How can an antibody grip a surface where charged side chains are interspersed with small hydrophobic patches? This site, on a CopG family transcriptional regulator from Pseudomonadota, mixes arginines and aspartates with nonpolar residues across helices and a connecting loop. Covering nonpolar surface is generally favorable, but a polar group stripped of water needs a new partner.

The target sequence, which may be one domain of the protein: MAQTTAQRQAAWRARRATAGKDGNGERRLDMWVSTEADLALARLARRSAVTKRLILEQLIARADGAIVRRLDPDSEQWDLYFKAPR

The starting antibody Fv: VH: EVQLVESGGGVVQPGGSLRLSCAASGFTFSKFAMSWIRQAPGKGLEWVSGISHNGWDSYYRDSVKGRFTISRDNSRKTLYLQMNSLRAEDTAVYYCARLFSGPKLKPDSNYWGQGTTVTVSS VL: DIVMTQTPLSLPVTPGEPASISCRSNQDLRDSQGINWLEWYLQKPGQSPRLLIYKATNRLSGVPDRFSGSGAGTDFTLRISRVEAEDVGVYYCMQDLNEPYTFGQGTKVDIK

Co-folded model of the target and the binder:
């Protein structure tokens, strides 16, 4: 018995919650950025021969890691940094 | 009490591979960046590689890029270094270290294991 | 890469006398807030290195007060006001401003 289109889309959405190598899921990022930022992202991806997504994730990981490596986990600054955004 | 215990060293021929492990205990491993530092016999200290607290990002000194891979398993509180295409100049004691660089350090904020010896010889 | 240069590389000392070790970098080690990301380590014979001084001038708790760090930017000094026999070993400066972190060559301090 073949799955309907609706059944296939529902199965795909259910897998998003645990997608990724660590099973933590993926989240959609949906926003407008400046033309300059978009063009720079394209250049970075082309230079490194990777996707725009990978470049974006690498930039975020480096910025986050640079902050976290200087935070004391027992400090108020740690708690503030990991507080959920508004 | 913070503990870092390295293992996986040994003798290997040039071109060979080894995987080093570092078992961590006594602190919340998943909150800290970790590093591998090595010291060739009779020589100084050399930072080899580092990895962010969540494993998103990793760093390598140029001489090991493409040959060494740092990784971590936060559920097992273990740091790894996969070393491929080993060369005689990789011969050293390899230390697992937590090199916390926060605003104020405590005596145990910066901690090094005892090291594991890697010998690359023909 | 940030290159760290220590002088001297060998420092024989008489117990009770002062000792001084210089560390120079080829790049300014200050971050945007003026913090100098420079550390001093001691490796005693047969032991793993241990931290003495962080952020150029801050002595780690438990380190004797005869140890002091000074300097800023590219030029740093570790001073031992009165060397004791237990201070024998190799001293390293290290920058942790940017990856790859880099060490000086080491200064071997030994009793004459």
């Amino acid at each position: 018995m073949a799955q309907t289109t609706a059944q296939r889309q529902a199965a795909w959405r259910a897998r998003r919650a645990t997608a990724g190598k660590d099973g933590n899921g993926e989240r959609r990022l949906d926003m407008w950025v400046s033309t300059e930022a978009d063009l720079a992202l394209a250049r970075l991806a082309r230079r490194s021969a990777v996707t725009k997504r990978l470049i974006l994730e690498q930039l975020i990981a480096r910025a986050d890691g640079a902050i976290v490596r200087r935070l004391d986990p027992d400090s108020e600054q740690w708690d503030l940094y990991f507080k959920a955004p508004r | 009490e913070v503990q870092l215990v390295e293992s996986g060293g040994g003798v290997v021929q040039p071109g060979g591979s080894l995987r080093l492990s570092c078992a961590a205990s006594g602190f919340t491993f998943s909150k800290f960046a970790m590093s591998w530092i090595r010291q060739a016999p009779g020589k100084g200290l050399e930072w080899v590689s580092g990895i962010s607290h969540n494993g998103w990002d990793s760093y390598y000194r140029d001489s090991v890029k493409g040959r060494f891979t740092i990784s971590r398993d936060n559920s097992r509180k273990t740091l790894y270094l996969q070393m491929n295409s080993l060369r005689a100049e990789d011969t050293a004691v390899y230390y697992c270290a937590r090199l916390f660089s926060g605003p104020k350090l405590k005596p145990d904020s910066n901690y090094w294991g005892q090291g594991t010896t890697v010998t690359v010889s023909s | 890469d940030i290159v760290m240069t220590q002088t001297p590389l060998s420092l024989p000392v008489t117990p009770g006398e002062p000792a001084s070790i210089s560390c120079r970098s080829n790049q300014d080690l200050r971050d945007s807030q003026g913090i100098n990301w420079l550390e001093w380590y001691l490796q005693k014979p047969g032991q793993s290195p241990r931290l003495l001084i962080y952020k150029a001038t801050n002595r780690l708790s438990g380190v004797p007060d005869r140890f002091s760090g000074s300097g800023a930017g590219t030029d740093f000094t570790l001073r031992i006001s009165r060397v004791e026999a237990e201070d024998v070993g190799v001293y390293y400066c290290m920058q942790d401003l940017n990856e790859p972190y880099t060490f000086g060559q080491g200064t071997k301090v030994d009793i004459k």

Binder residues carry H: for the heavy chain or L: for the light chain, and target residues have no prefix. Numbering runs sequentially along each chain shown. All structures and binding changes come from computational prediction, and none is measured. Each step edits the parent sequence, the best design up to that point.

## Step 1: L:L97F

What happens when L:L97F puts an aromatic ring in CDR-L3?

Prediction: Binding is predicted to be weaker, and the parent sequence stands. L:L97 hydrogen-bonds to R69 through its backbone, which phenylalanine could in principle also do. The variant cannot be placed reliably on the target, so contacts do not explain the loss.

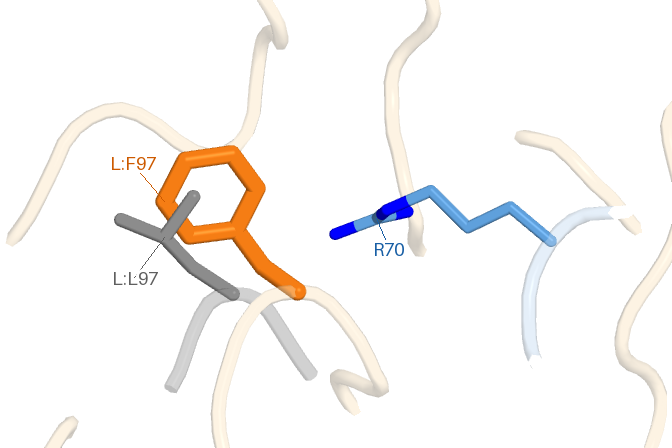
L:L97F beside target R70, with the old side chain in gray, the new one in orange and target residues in blue. These views use one predicted model apiece and draw its polar contacts as dashes; the description keeps to bonds found in a majority of the models.

## Step 2: L:Y101D

How does an acid in place of a CDR-L3 tyrosine, L:Y101D, fare?

Prediction: Predicted binding is weaker, so tyrosine stays. L:Y101 both hydrogen-bonds to R69 and lies against it. Aspartate offers a complementary charge but may be too short to replace that support, though the variant's pose is too uncertain to tell.

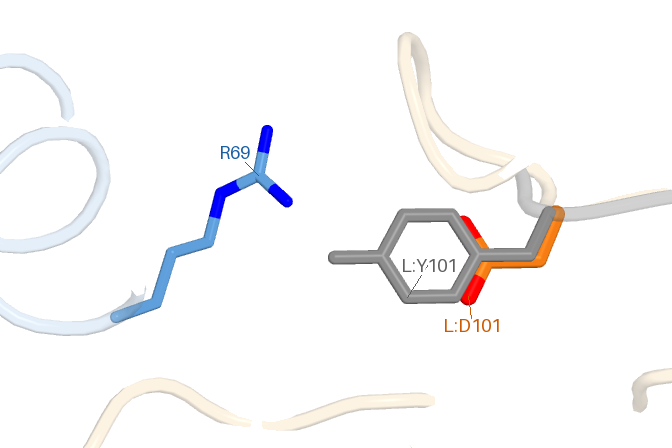
L:Y101D with target R69, the variant overlaid on the earlier design's pose.

## Step 3: H:W56F

What does the smaller ring of H:W56F do in CDR-H2?

Prediction: The edit weakens predicted binding and is dropped. H:W56 rests on the nonpolar I60 and A61. Phenylalanine may cover this patch less fully, but no dependable pose is available to confirm it.

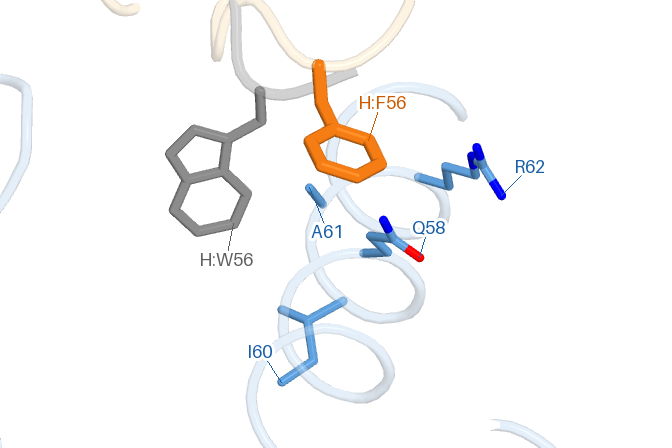
H:W56F with target Q58, I60, A61 and R62.

## Step 4: H:F100M

Can a flexible chain stand in for a CDR-H3 ring, as in H:F100M?

Prediction: Modelled binding is weaker, and phenylalanine is retained. H:F100 lies along R69, R70, L71 and D72, where the helix gives way to the loop. Methionine's placement is uncertain; a flat, rigid side chain may suit this stretch better.

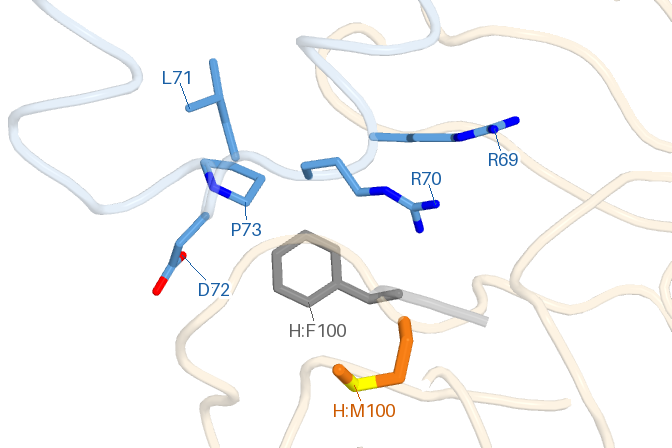
H:F100M with the target stretch from R69 to P73.

## Step 5: H:K106F

What follows when H:K106F trades a CDR-H3 charge for a hydrophobic ring?

Prediction: Weaker binding is expected, and the edit is set aside. H:K106 forms a salt bridge with D74, which phenylalanine cannot make. Without a trustworthy pose for the variant, the missing charge and the added bulk are both possible causes.

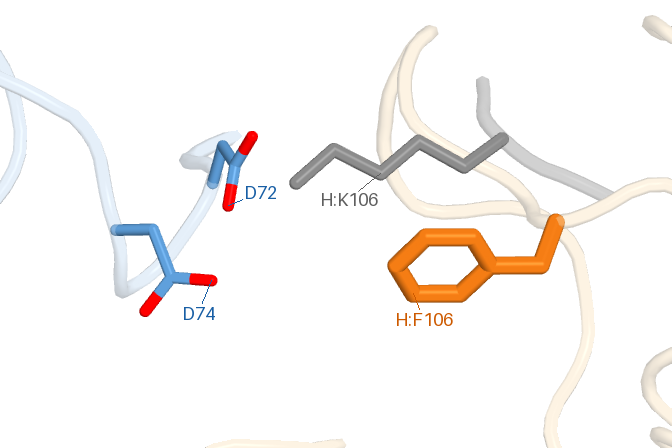
H:K106F with target D72 and D74, the variant overlaid on the earlier design's pose.

## Step 6: H:D57A

What comes of trimming a CDR-H2 aspartate with H:D57A?

Prediction: Predicted binding is stronger, and H:A57 enters the parent sequence. H:D57 sits against A61 and R62 and forms a salt bridge with R62. Alanine gives up the bridge but still touches both residues. Elsewhere, H:S101 comes against R69, while H:F100 loses contact with L71 and D72. One reading is that the bridge does not repay the cost of removing water from a carboxylate so close to the helix.

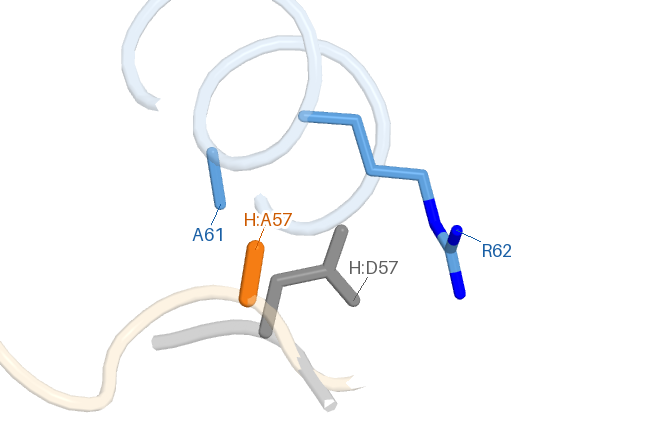
H:D57A with target A61 and R62.

## Step 7: H:K31N

Does a shorter, neutral side chain in CDR-H1, H:K31N, make a difference?

Prediction: Computed binding is about the same, so lysine remains. Asparagine meets P73 and W78 as lysine does, although H:S101 slips off R69. The positive charge appears unnecessary against these uncharged partners.

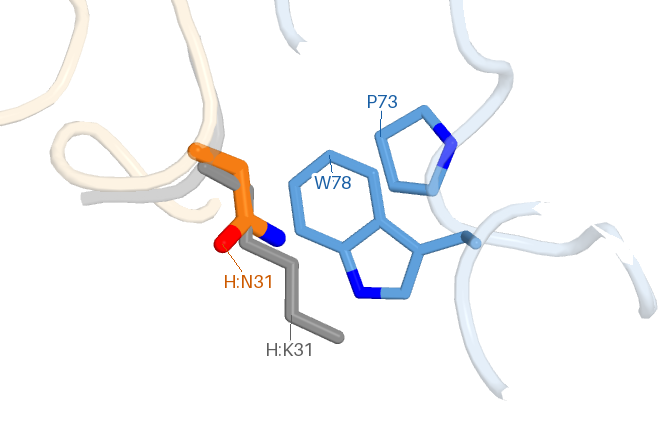
H:K31N with target P73 and W78.

## Step 8: L:L97F

How does L:L97F behave in a parent sequence that carries H:A57?

Prediction: This time predicted binding is essentially unchanged, and the edit is not kept. Leucine and phenylalanine both hydrogen-bond through the backbone to R69 and R70. The variant loses the H:S58 backbone bond to R62, the H:S101 contact with R69 and the L:D31 salt bridge to R70, at no evident net cost. The contrast with step 1 suggests that an edit's effect depends on the surrounding sequence.

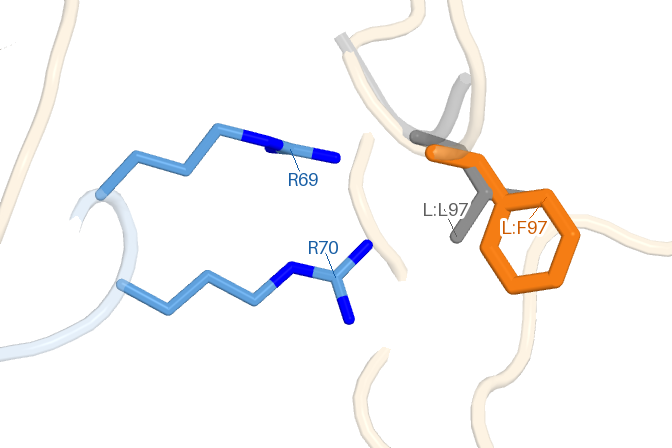
L:L97F with target R69 and R70.

## Step 9: H:K106S

What if H:K106S replaces the CDR-H3 lysine with a small polar residue?

Prediction: Modelled binding holds level, and the parent sequence stays. Serine has no lasting contact with the target, so the D74 salt bridge disappears. The contacts of H:S101 with R69 and L:D31 with R70 also go. The D74 bridge thus seems dispensable, hinting that the ring is the problem in step 5, although the parent sequences differ.

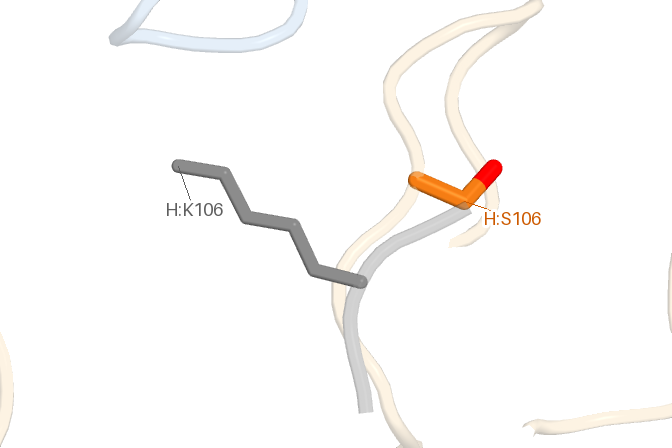
H:K106S, with the old binder overlaid on the new pose and no target residue near enough to draw.

## Step 10: H:S58R

What is the effect of a long, positive side chain in CDR-H2, H:S58R?

Prediction: There is no clear change in predicted binding, and serine stays. Either residue hydrogen-bonds to R62 through its backbone, which probably explains why the side chain matters little.

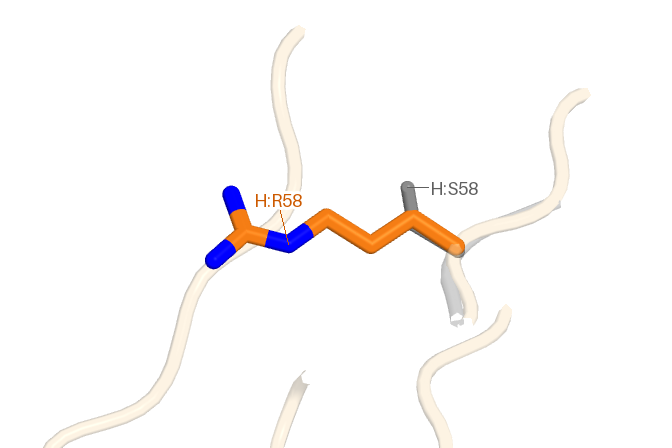
H:S58R, with the old binder overlaid on the new pose and no target residue within drawing range.

## Step 11: H:F100Y

What does a hydroxyl on the CDR-H3 ring, added by H:F100Y, change?

Prediction: Stronger binding is predicted, and the edit is carried forward. In this parent sequence H:F100 no longer has a stable target contact. Tyrosine hydrogen-bonds to the backbone of L71 and D72 and settles against L71 and P73. H:S101 switches from packing against R69 to hydrogen-bonding with it, and L:D96 gains a backbone bond to R70. The hydroxyl plausibly anchors the ring, since loops often leave backbone groups free to bond.

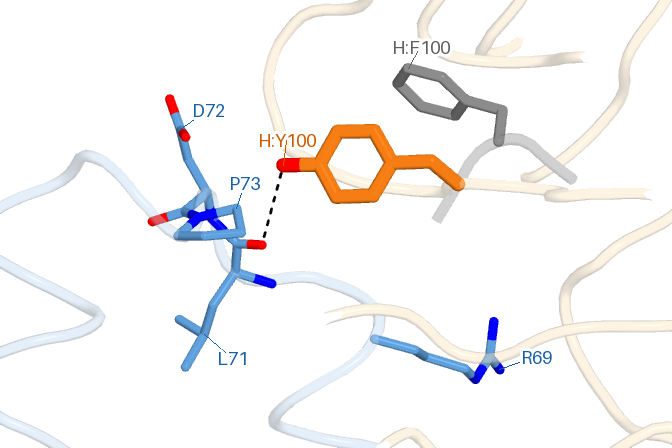
H:F100Y with target R69, L71, D72 and P73, the old binder overlaid on the new pose.

## Step 12: L:N98T

How does CDR-L3 respond to the branched side chain of L:N98T?

Prediction: Expected binding is much the same, and asparagine is retained. L:N98 makes no consistent target contact, and threonine only grazes R69, apparently too lightly to matter.

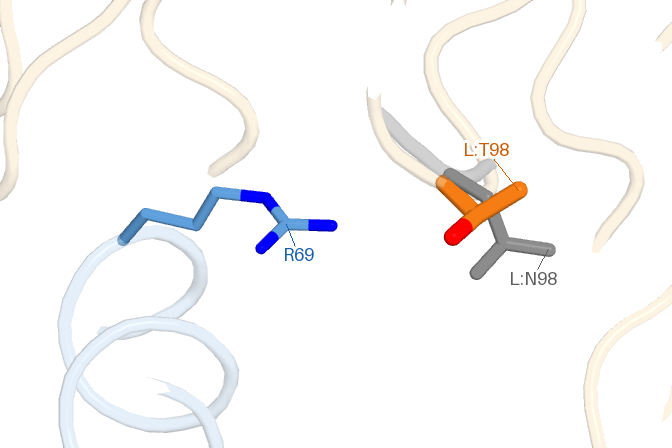
L:N98T with target R69.

## Step 13: H:H53Y

What happens when H:H53Y lengthens an aromatic side chain in CDR-H2?

Prediction: The variant's predicted binding is stronger, and it becomes the parent sequence. Histidine touches only V68. Tyrosine keeps that contact, extends to D64 and F82, and hydrogen-bonds to D64. It seems to match a mixed patch, offering a ring to the hydrophobic residues and a hydroxyl to the acid.

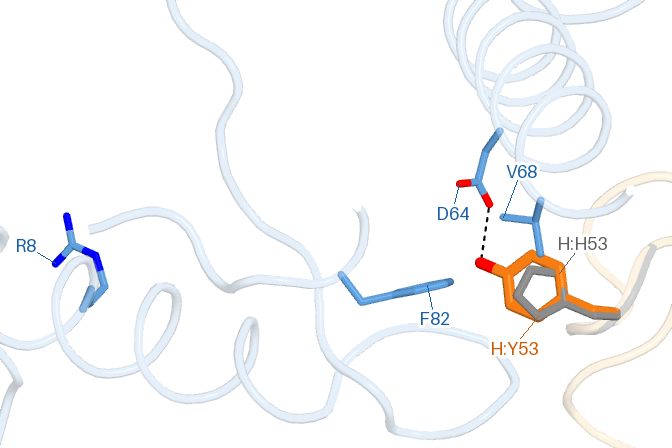
H:H53Y with target R8, D64, V68 and F82.

## Step 14: H:F32Y

What does a hydroxyl do in CDR-H1, with H:F32Y?

Prediction: Computed binding stays about where it is, and the edit is not adopted. Both rings lean on P73. Unlike in step 11, the hydroxyl finds no hydrogen-bond partner on the target, which may be why it adds nothing.

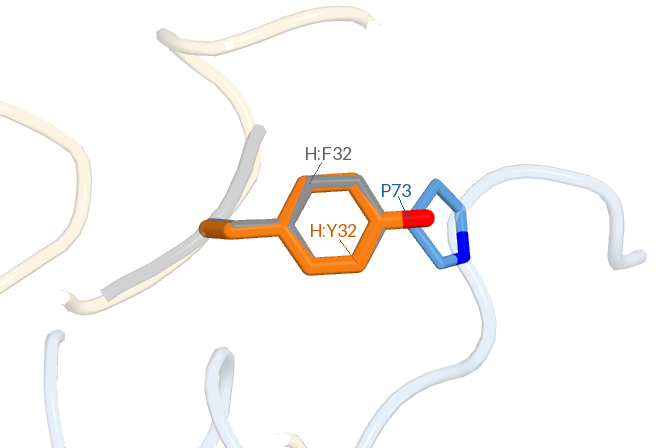
H:F32Y with target P73.

## Step 15: H:Y100M

How does methionine compare with the CDR-H3 tyrosine in H:Y100M?

Prediction: Predicted binding is weaker, so H:Y100 stays. Methionine merely brushes R69, giving up the bonds to the L71 and D72 backbone and the packing against L71 and P73. H:S101 also loses its bond to the R69 backbone, and H:P103 leaves D72. A regained salt bridge between H:K106 and D74 does not compensate. With step 4, this suggests that the position prefers a ring.

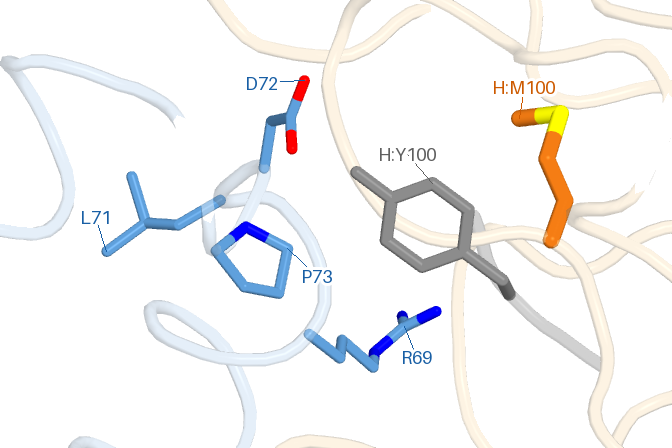
H:Y100M with target R69, L71, D72 and P73.

## Step 16: H:Y53R

What results when H:Y53R exchanges a CDR-H2 ring for a positive charge?

Prediction: Modelled binding is far weaker, and the edit is rejected. Arginine might be expected to pair with D64, yet it loses tyrosine's contacts with D64 and V68 and keeps only F82. The binder shifts, taking H:A57 off A61 and R62 and ending the packing of H:Y100 against L71. New contacts appear, from H:K31 to the P73 backbone and from H:P103 and L:D31 to R70, without making up the loss. Tyrosine here may help to seat the whole binder.

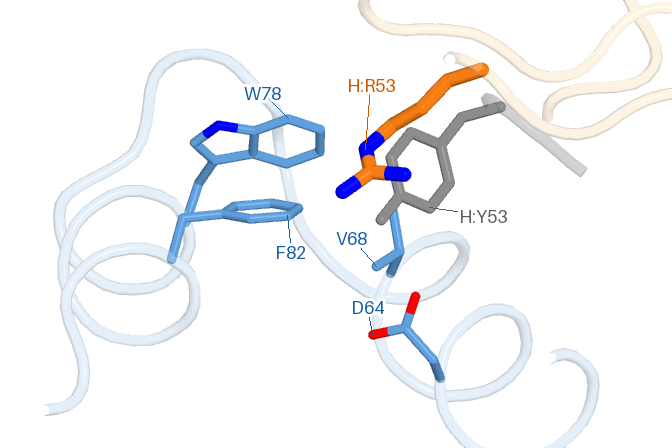
H:Y53R with target D64, V68, W78 and F82.

## Step 17: L:L97Q

How does a polar side chain in CDR-L3, L:L97Q, compare with leucine?

Prediction: The two are about equal in predicted binding, and leucine remains. Glutamine preserves the backbone hydrogen bonds to R69 and R70. As in step 8, the main chain appears to do the work.

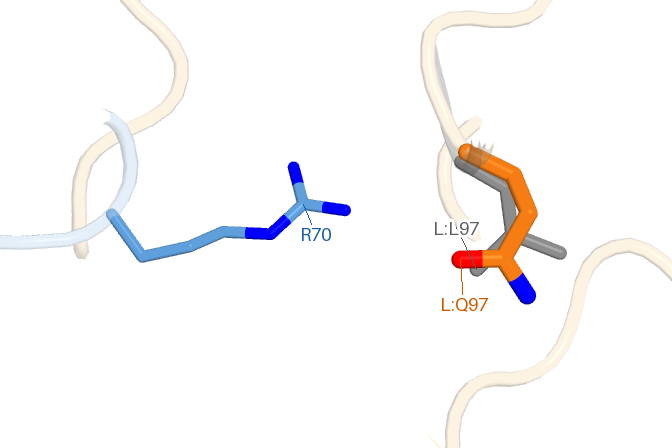
L:L97Q with target R70.

## The resulting design

The best design overall combines H:D57A, H:F100Y and H:H53Y. Its predicted binding is far stronger than that of the starting Fv, and its interface is modelled with moderate confidence.

Its sequence: VH: EVQLVESGGGVVQPGGSLRLSCAASGFTFSKFAMSWIRQAPGKGLEWVSGISYNGWASYYRDSVKGRFTISRDNSRKTLYLQMNSLRAEDTAVYYCARLYSGPKLKPDSNYWGQGTTVTVSS VL: DIVMTQTPLSLPVTPGEPASISCRSNQDLRDSQGINWLEWYLQKPGQSPRLLIYKATNRLSGVPDRFSGSGAGTDFTLRISRVEAEDVGVYYCMQDLNEPYTFGQGTKVDIK

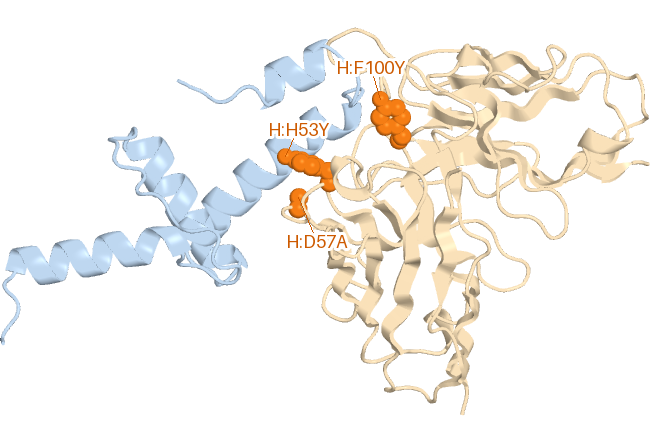
The whole final complex, with the target in pale blue, the binder in pale orange and the side chains that differ from the start as orange spheres.

## What does this target want from a binder?

The predictions favor tyrosine where the ring can pack and the hydroxyl has a partner: H:Y100 on the loop from L71 to P73, and H:Y53 among D64, V68 and F82. Near A61 and R62, they favor the broad ring of H:W56 and a small, neutral H:A57, with H:Y59 also lying against R62.

The light chain holds the arginines. L:Y101, preferred over aspartate, engages R69, while the backbones of L:D96 and L:L97 bond to R69 and R70. L:E99 pairs with R69 and L:W37 rests on R70, though no edit tests either. The substitutions tried at H:K31, H:F32, H:S58 and L:N98 make little difference, as do those at L:L97 in the later parent sequences.

The predictions argue against arginine at H:53 above all, and against methionine at H:100. In the starting sequence they also disfavor phenylalanine at H:56, H:106 or L:97. Charge pairing alone is a poor guide here: the salt bridges to R62 and D74 can be given up, and replacing a well-placed tyrosine with a complementary charge weakens predicted binding at both positions tried.